# A nanobody against a CMD domain-containing protein from Zwartia

Target, the CMD domain-containing protein from Zwartia: MTNPPASAPQQDTLDRILGLTPGSLAFETRHQRAKVVDATQASEDLLLGAPIEGLPMSDRLLVALLACALTPSPELSAEYARRLHALNVPASLIESVSQGMIEQIQDTRLKQILSFTNTLITEPIKADKQALLTLQASGLTTPQITALAQLIAFVSYQVRVSAGLKALKTFGAQS

Starting nanobody, numbered sequentially along its chain: QVQLVESGGGLVQPGRSLRLSCAASGYLSGFDFEAWYRQAPGKQRELVASIVFGVLRLYADSVKGRFTISRDNGKNTVYLQMNSLKPEDTAVYYCNVFLGQYWGQGTQVTVSS

Folding the sequences together gives this model.
Amino acid sequence: MTNPPASAPQQDTLDRILGLTPGSLAFETRHQRAKVVDATQASEDLLLGAPIEGLPMSDRLLVALLACALTPSPELSAEYARRLHALNVPASLIESVSQGMIEQIQDTRLKQILSFTNTLITEPIKADKQALLTLQASGLTTPQITALAQLIAFVSYQVRVSAGLKALKTFGAQS
Amino acid sequence: QVQLVESGGGLVQPGRSLRLSCAASGYLSGFDFEAWYRQAPGKQRELVASIVFGVLRLYADSVKGRFTISRDNGKNTVYLQMNSLKPEDTAVYYCNVFLGQYWGQGTQVTVSS
Repeated sequence: MTNPPASAPQQDTLDRILGLTPGSLAFETRHQRAKVVDATQASEDLLLGAPIEGLPMSDRLLVALLACALTPSPELSAEYARRLHALNVPASLIESVSQGMIEQIQDTRLKQILSFTNTLITEPIKADKQALLTLQASGLTTPQITALAQLIAFVSYQVRVSAGLKALKTFGAQS
Repeated sequence: QVQLVESGGGLVQPGRSLRLSCAASGYLSGFDFEAWYRQAPGKQRELVASIVFGVLRLYADSVKGRFTISRDNGKNTVYLQMNSLKPEDTAVYYCNVFLGQYWGQGTQVTVSS
């Protein structure tokens, strides 16, 4: 067996990237809300693991990486950069996006997607009718724009959950 | 368990209004995406309306100008105000306040004379 299918992660992403192990305070506290844990991973699997028409996985991972750079989360940034490298996305693009730098992106459609991501995270009230028209002019349908916005909201939530679990892990280590 | 409970559906005449509600229990605090979907018999589930970060509202072309998505300030109830209802709006309506694969049973809206 060389590789499992890419759509079936073997471990909860946050448990893995934060080093949460069974028996530790952070792991046991997190998993008291099993339905929330399951829903969080299922949301990630849907948005970043399953096909979405018109939104390639590399574009969605670049959106996730930019979101992690802007909010920020080093652990989630590293994870999404690793997934992008595994897809052979150019390292220069990954590095630029991880630094929040999107102005030099030549692919107009991708640049508009990442510009929308930046606006929605840093100045959401400016994500108005004109921002939607710009994405539509780049060829995105309303369902695709909704999926993009869902992904951005999910990663923002994921960053906040990650920050809370890191704090709890630190508390548990101090006994 | 995480649960989404849709209510407010019913049988109404064309041109009338309905207001759907979605109560989420076990919801994820600080998750700022709320949406309504619908599914007519034999058709795929389709987006009707969404609100993101409390400010960005998106509507399907078929309902734009007639439907309004909103939420209360506590963020645990999402509404869909449906005005000028048409027979083609007949469907089971589902809310989604978390992006996983959890769907409730929905609420039936039937628009018929």

All structures and outcomes described here are computed, and none has been measured in the laboratory.

## CDR2 and CDR3 against the target helices

The first variant combines L58→E in CDR2 with F98→G and G100→E in CDR3, and predicted affinity decreases sharply. Binder L58 rests against target L132, I145 and T146, which the glutamate only grazes. G98 gives up the phenylalanine's contact with target A39, E100 brushes that alanine, and the binder shifts position. A charge beside nonpolar residues and the loss of a ring are both plausible costs. The starting design remains the incumbent, the best so far and the parent of the next variant.

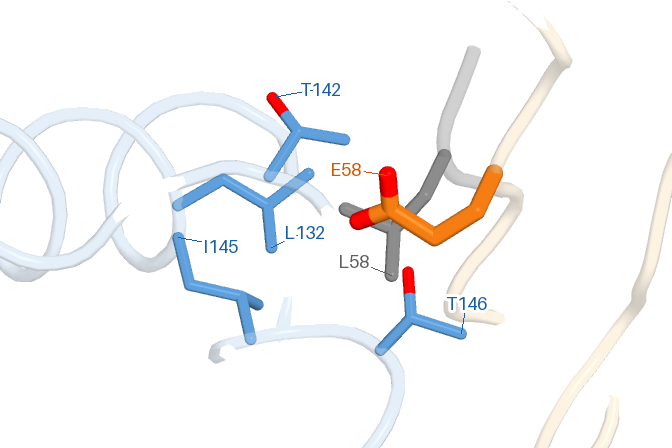
L58→E beside target L132, T142, I145 and T146, with the old side chain gray, the new one orange and target residues blue. These views use one predicted model apiece and draw its polar contacts as dashes; the discussion ignores those that don't recur across predictions.

Y102→L, alone in CDR3, is predicted to stabilize the complex. Leucine meets target A39 just as tyrosine does, so the local contact explains little. The gain may arise elsewhere: binder D32 forms a salt bridge with target R160, and binder Y27 makes a backbone hydrogen bond with target R33. This variant becomes the incumbent.

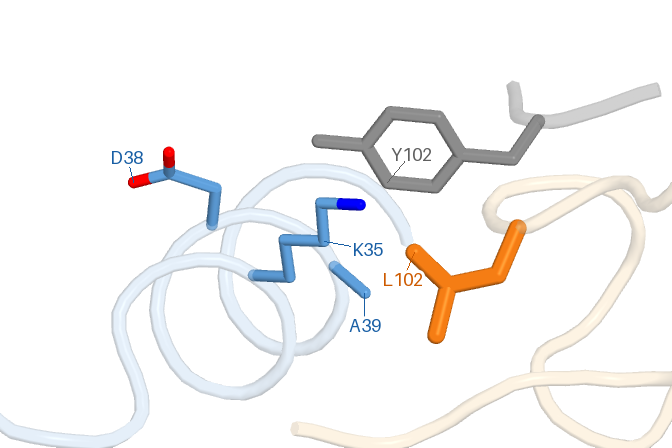
Y102→L near target K35, D38 and A39.

With S29→P, L99→A and L102→Y together, the modelled interaction is essentially unchanged. In CDR1, proline settles against target V36 and Y157, where serine only skims Y157. Alanine 99 keeps the leucine's partners, target S43, L47 and Q150, and the restored tyrosine still meets target A39. The added contact brings no net benefit, and the incumbent stays.

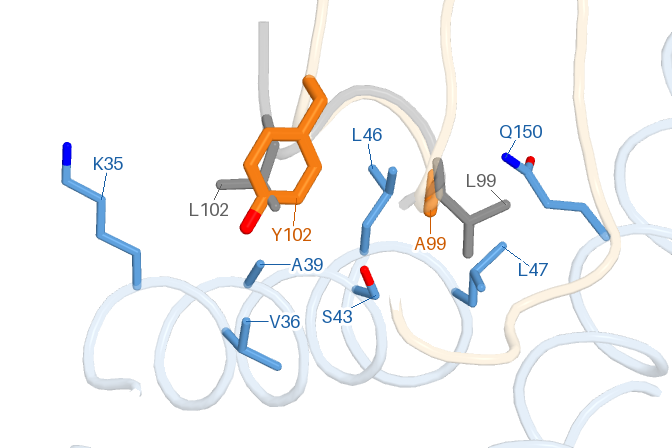
L99→A and L102→Y among target K35, V36, A39, S43, L46, L47 and Q150.

Pairing L58→I with L102→Y is favored by the calculation. Isoleucine keeps target L132 but releases T146, while the tyrosine lies against target K35 instead of A39. Binder F31 gains target A153 and binder L56 gains target D128, though the salt bridge and backbone hydrogen bond just acquired are lost. Both mutations are carried forward.

This new incumbent differs from the starting design only by L58→I, so the advance over the start belongs to isoleucine. Its branch close to the backbone may seat CDR2 better while keeping the site nonpolar.

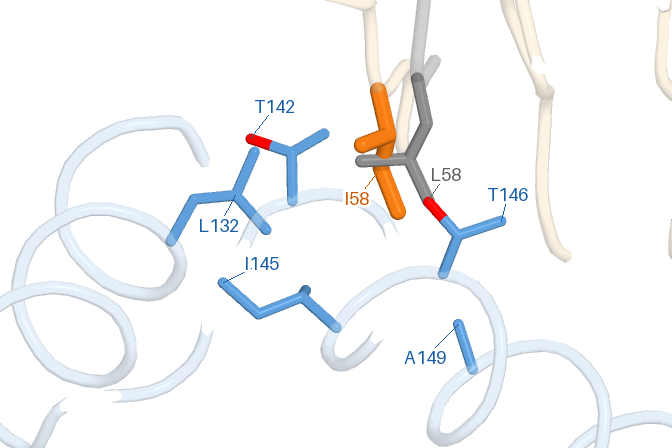
L58→I beside target L132, T142, I145, T146 and A149.

F98→L with L99→P leaves predicted affinity about level. Leucine 98 retains target A39 and also reaches the rings of target F154 and Y157. Proline lies against target S43, L47 and Q150, where the incumbent's L99 only grazes S43. The broader contact does not explain the flat result, and neither mutation is kept.

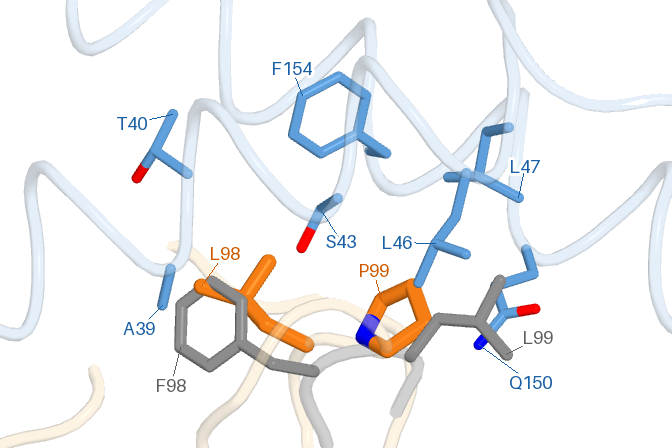
F98→L and L99→P among target A39, T40, S43, L46, L47, Q150 and F154.

## The CDR1 and CDR2 contact surface

The combination of F53→D, F98→I and Y102→L is predicted to destabilize the complex severely. Binder F53 in CDR2 spans a largely nonpolar patch of target L120, P124, I152, A153 and S156, of which aspartate retains only P124. Isoleucine 98 reaches target A153, F154 and Y157 as binder F31 loses A153 and F154, and leucine 102 meets target A39 rather than K35. Trading the broad ring at 53 for a short, charged group is the likeliest cause, although it is not tested alone. The incumbent stands.

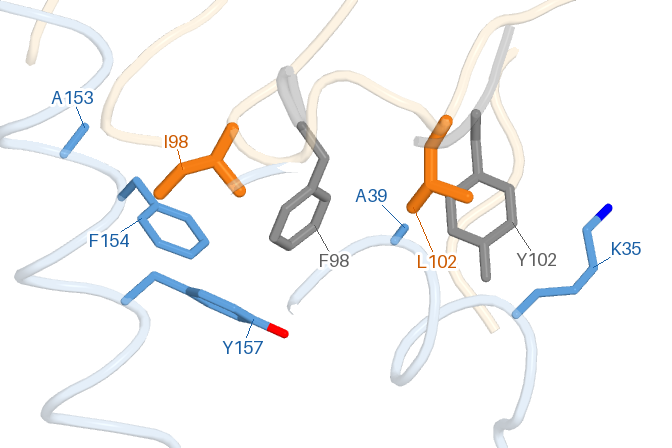
F98→I and Y102→L near target K35, A39, A153, F154 and Y157, with the old binder laid onto the new pose.

D32→W, F33→Y and S50→D together are strongly disfavored by the calculation. In the incumbent, binder F33 rests on target T146 and Q150, while binder D32 and S50 lie at the fringes of target A153 and T146, respectively. The variant cannot be placed reliably on the target, so its contacts are unknown. Extra bulk in CDR1 or the new charge in CDR2 could be responsible, and all three mutations are dropped.

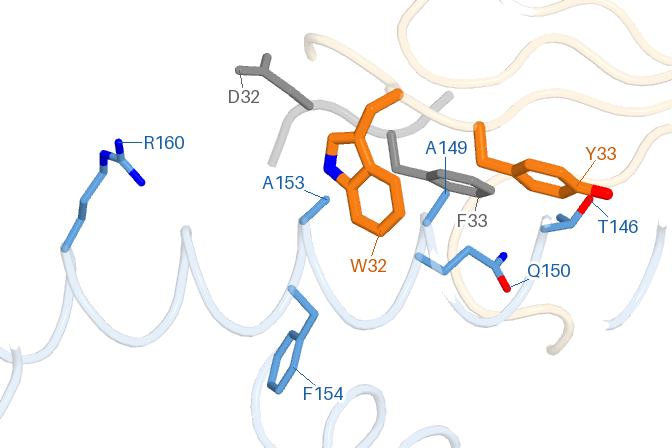
D32→W and F33→Y near target T146, A149, Q150, A153, F154 and R160.

Introducing Y27→H and V55→H makes no appreciable difference to the computed interaction. Histidine 27 keeps only a glancing contact with target R33, whereas tyrosine covers R33 and V36. Histidine 55 exchanges the valine's contact with target P124 for one with I125, including a hydrogen bond to its backbone. These effects may cancel, or both sites may be tolerant. The incumbent is retained.

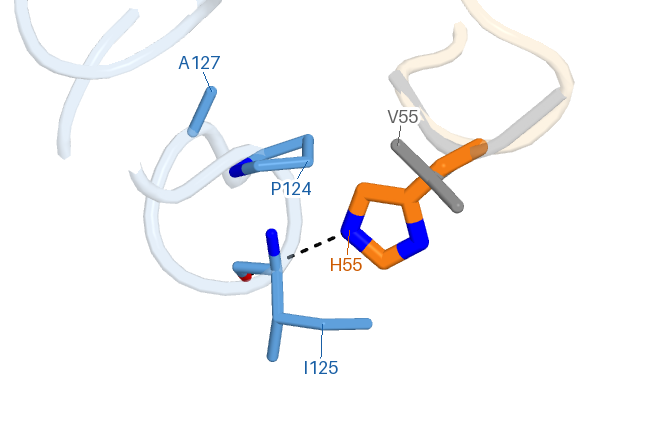
V55→H beside target P124, I125 and A127.

After L56→K and G100→N, the modelled interaction gets much weaker. Binder L56 contacts target F116, D128 and L132. Lysine holds the latter two, adds A127 and donates a hydrogen bond to the D128 backbone, but loses F116. Asparagine 100 reaches target L46, where glycine has no lasting partner. The polar bond may be poor compensation for leaving the aromatic ring, though the asparagine could also contribute. Neither mutation is adopted.

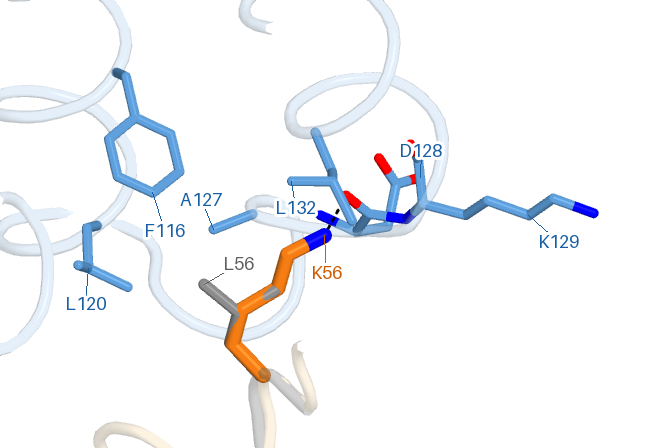
L56→K among target F116, L120, A127, D128, K129 and L132.

For F33→S, F53→M and L56→N, predicted affinity falls steeply. The original side chains cover target T146 and Q150, the patch around L120 and I152, and the F116 and L132 site, respectively. No dependable binding arrangement emerges for the variant. Removing so much nonpolar surface at once probably undermines the interface, and the incumbent is unchanged.

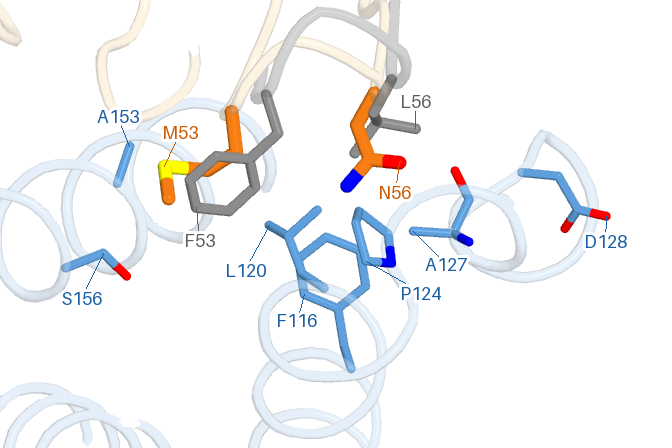
F53→M and L56→N near target F116, L120, P124, A127, D128, A153 and S156, with the variant laid onto the earlier design's pose.

## Aliphatic side chains in CDR2

The single mutation V52→L is predicted to destabilize the complex greatly. Both side chains touch target A149, so the contacts do not account for the loss. One possibility is that the space facing this alanine fits valine but is too tight for a longer chain. Valine stays.

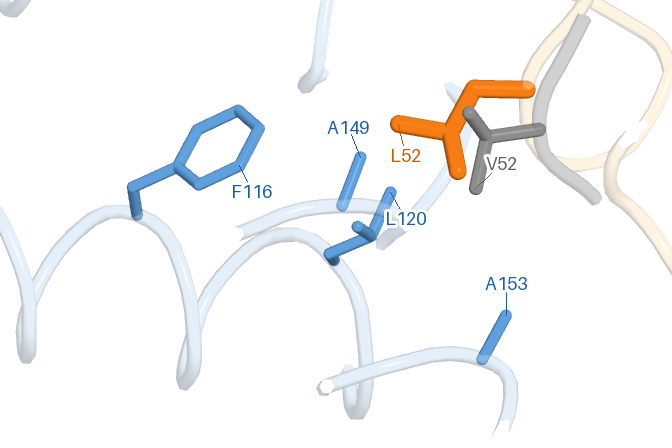
V52→L beside target F116, L120, A149 and A153.

With L56→I alone, the modelled interaction gets weaker. Isoleucine preserves target F116 and L132, gains L120 and A127, and loses D128. Since the two residues are isomers, shape is the probable cause. The same exchange is favored at position 58, which shows how local such preferences are. The incumbent keeps L56.

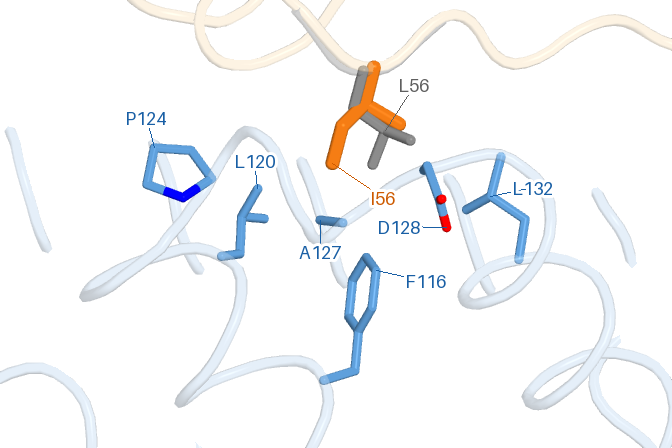
L56→I among target F116, L120, P124, A127, D128 and L132.

## CDR3 and the neighboring loops

A variant carrying I58→H, F98→H and Y102→W is heavily disfavored by the calculation. In the incumbent these positions meet target L132, A39 and K35, respectively, but the variant's placement is too uncertain to assign contacts. Polar histidines facing leucine and alanine may be unsuitable, as may the larger tryptophan. None of these mutations is retained.

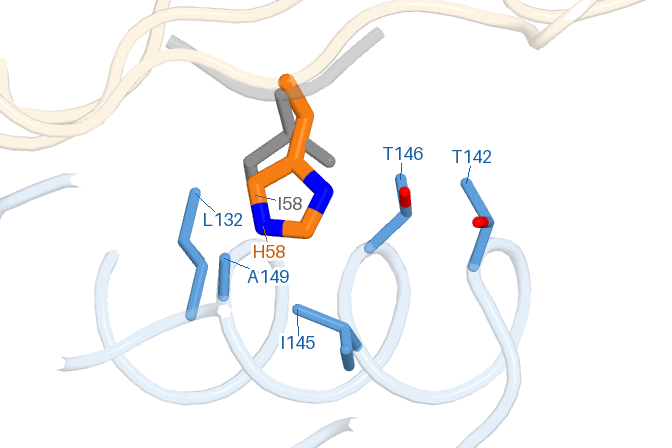
I58→H beside target L132, T142, I145, T146 and A149.

When G30→S, F98→L and G100→P are combined, predicted affinity increases. Leucine 98 leaves target A39 for A153, F154 and Y157, taking over those contacts from binder F31, and its backbone hydrogen-bonds to target Q150. Proline 100 nestles against target S43, L46 and L47, a surface that glycine leaves unused. Serine 30 stays marginal, near target R160, while binder D32 regains its salt bridge with that arginine.

Proline may both supply nonpolar surface and stiffen CDR3. No single mutation can take the credit, however, and F98→L brings no net gain in its earlier pairing with L99→P. All three pass into the new incumbent.

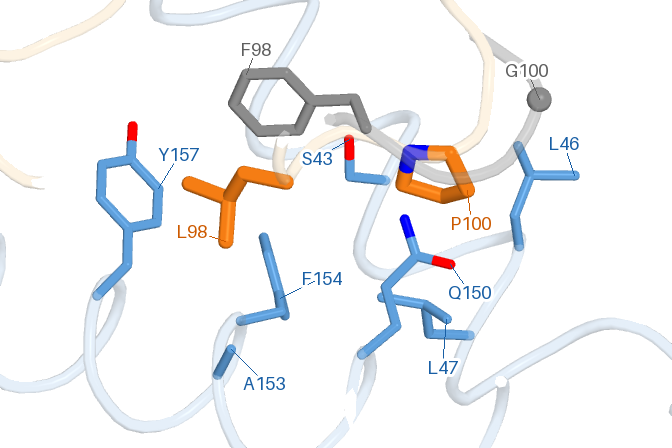
F98→L and G100→P among target S43, L46, L47, Q150, A153, F154 and Y157, with the old binder laid onto the new pose.

L28→I in CDR1 neither stabilizes nor destabilizes the predicted complex noticeably. Leucine lies against target Y157, whereas isoleucine only brushes target R33. That contact therefore seems dispensable, and the incumbent is kept.

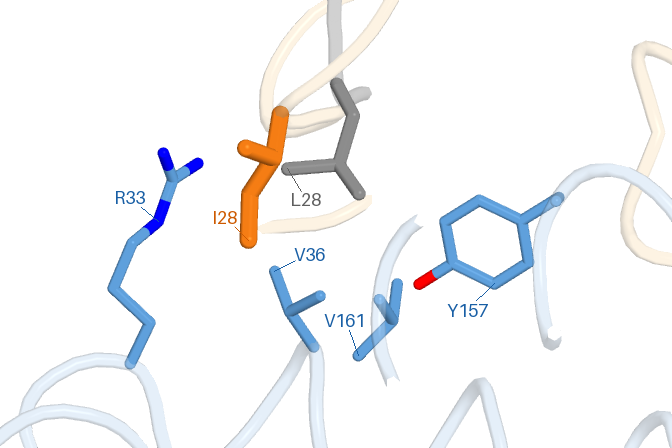
L28→I near target R33, V36, Y157 and V161.

## The assembled interface

The best design overall carries G30→S, L58→I, F98→L and G100→P. It is strongly favored over the start by the calculation, and its interface is modelled with confidence.

Final nanobody: QVQLVESGGGLVQPGRSLRLSCAASGYLSSFDFEAWYRQAPGKQRELVASIVFGVLRIYADSVKGRFTISRDNGKNTVYLQMNSLKPEDTAVYYCNVLLPQYWGQGTQVTVSS

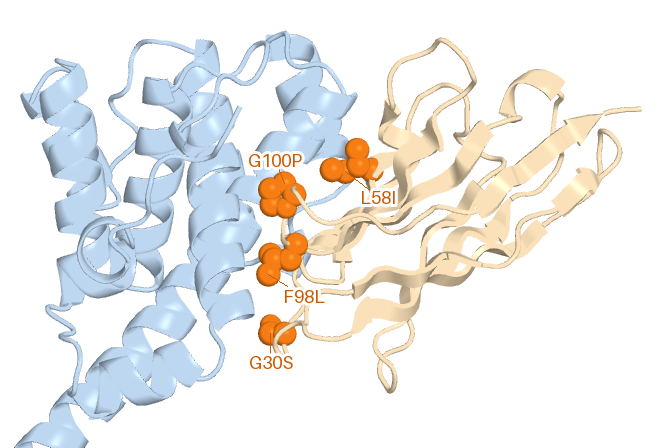
The whole final complex, with the target pale blue, the binder pale orange and side chains that differ from the start shown as orange spheres.

The predictions favor a closely fitted, nonpolar CDR2. The firmest evidence, from single differences, supports compact valine at binder position 52 facing target A149, leucine at 56 facing F116 and L132, and isoleucine at 58 facing L132. Combined mutations suggest keeping phenylalanine at 53, over target L120 and I152, and at 33, over T146 and Q150.

In CDR3, the favored combination places leucine at 98 against target A153, F154 and Y157, and proline at 100 against S43, L46 and L47. Polar contacts accompany this packing, with binder N96 bonding to target Q150, binder Q101 to target S43, and binder D32 to target R160. That salt bridge also appears in disfavored variants, so it is insufficient by itself. Binder positions 27, 28, 29, 55 and 99 appear more permissive, and 102 accepts tyrosine or leucine.

The predictions argue against leucine at 52, isoleucine at 56 and stripping several nonpolar side chains at once. They also discourage new charges at 50, 53, 56, 58 or 100, although each is tested only alongside other mutations.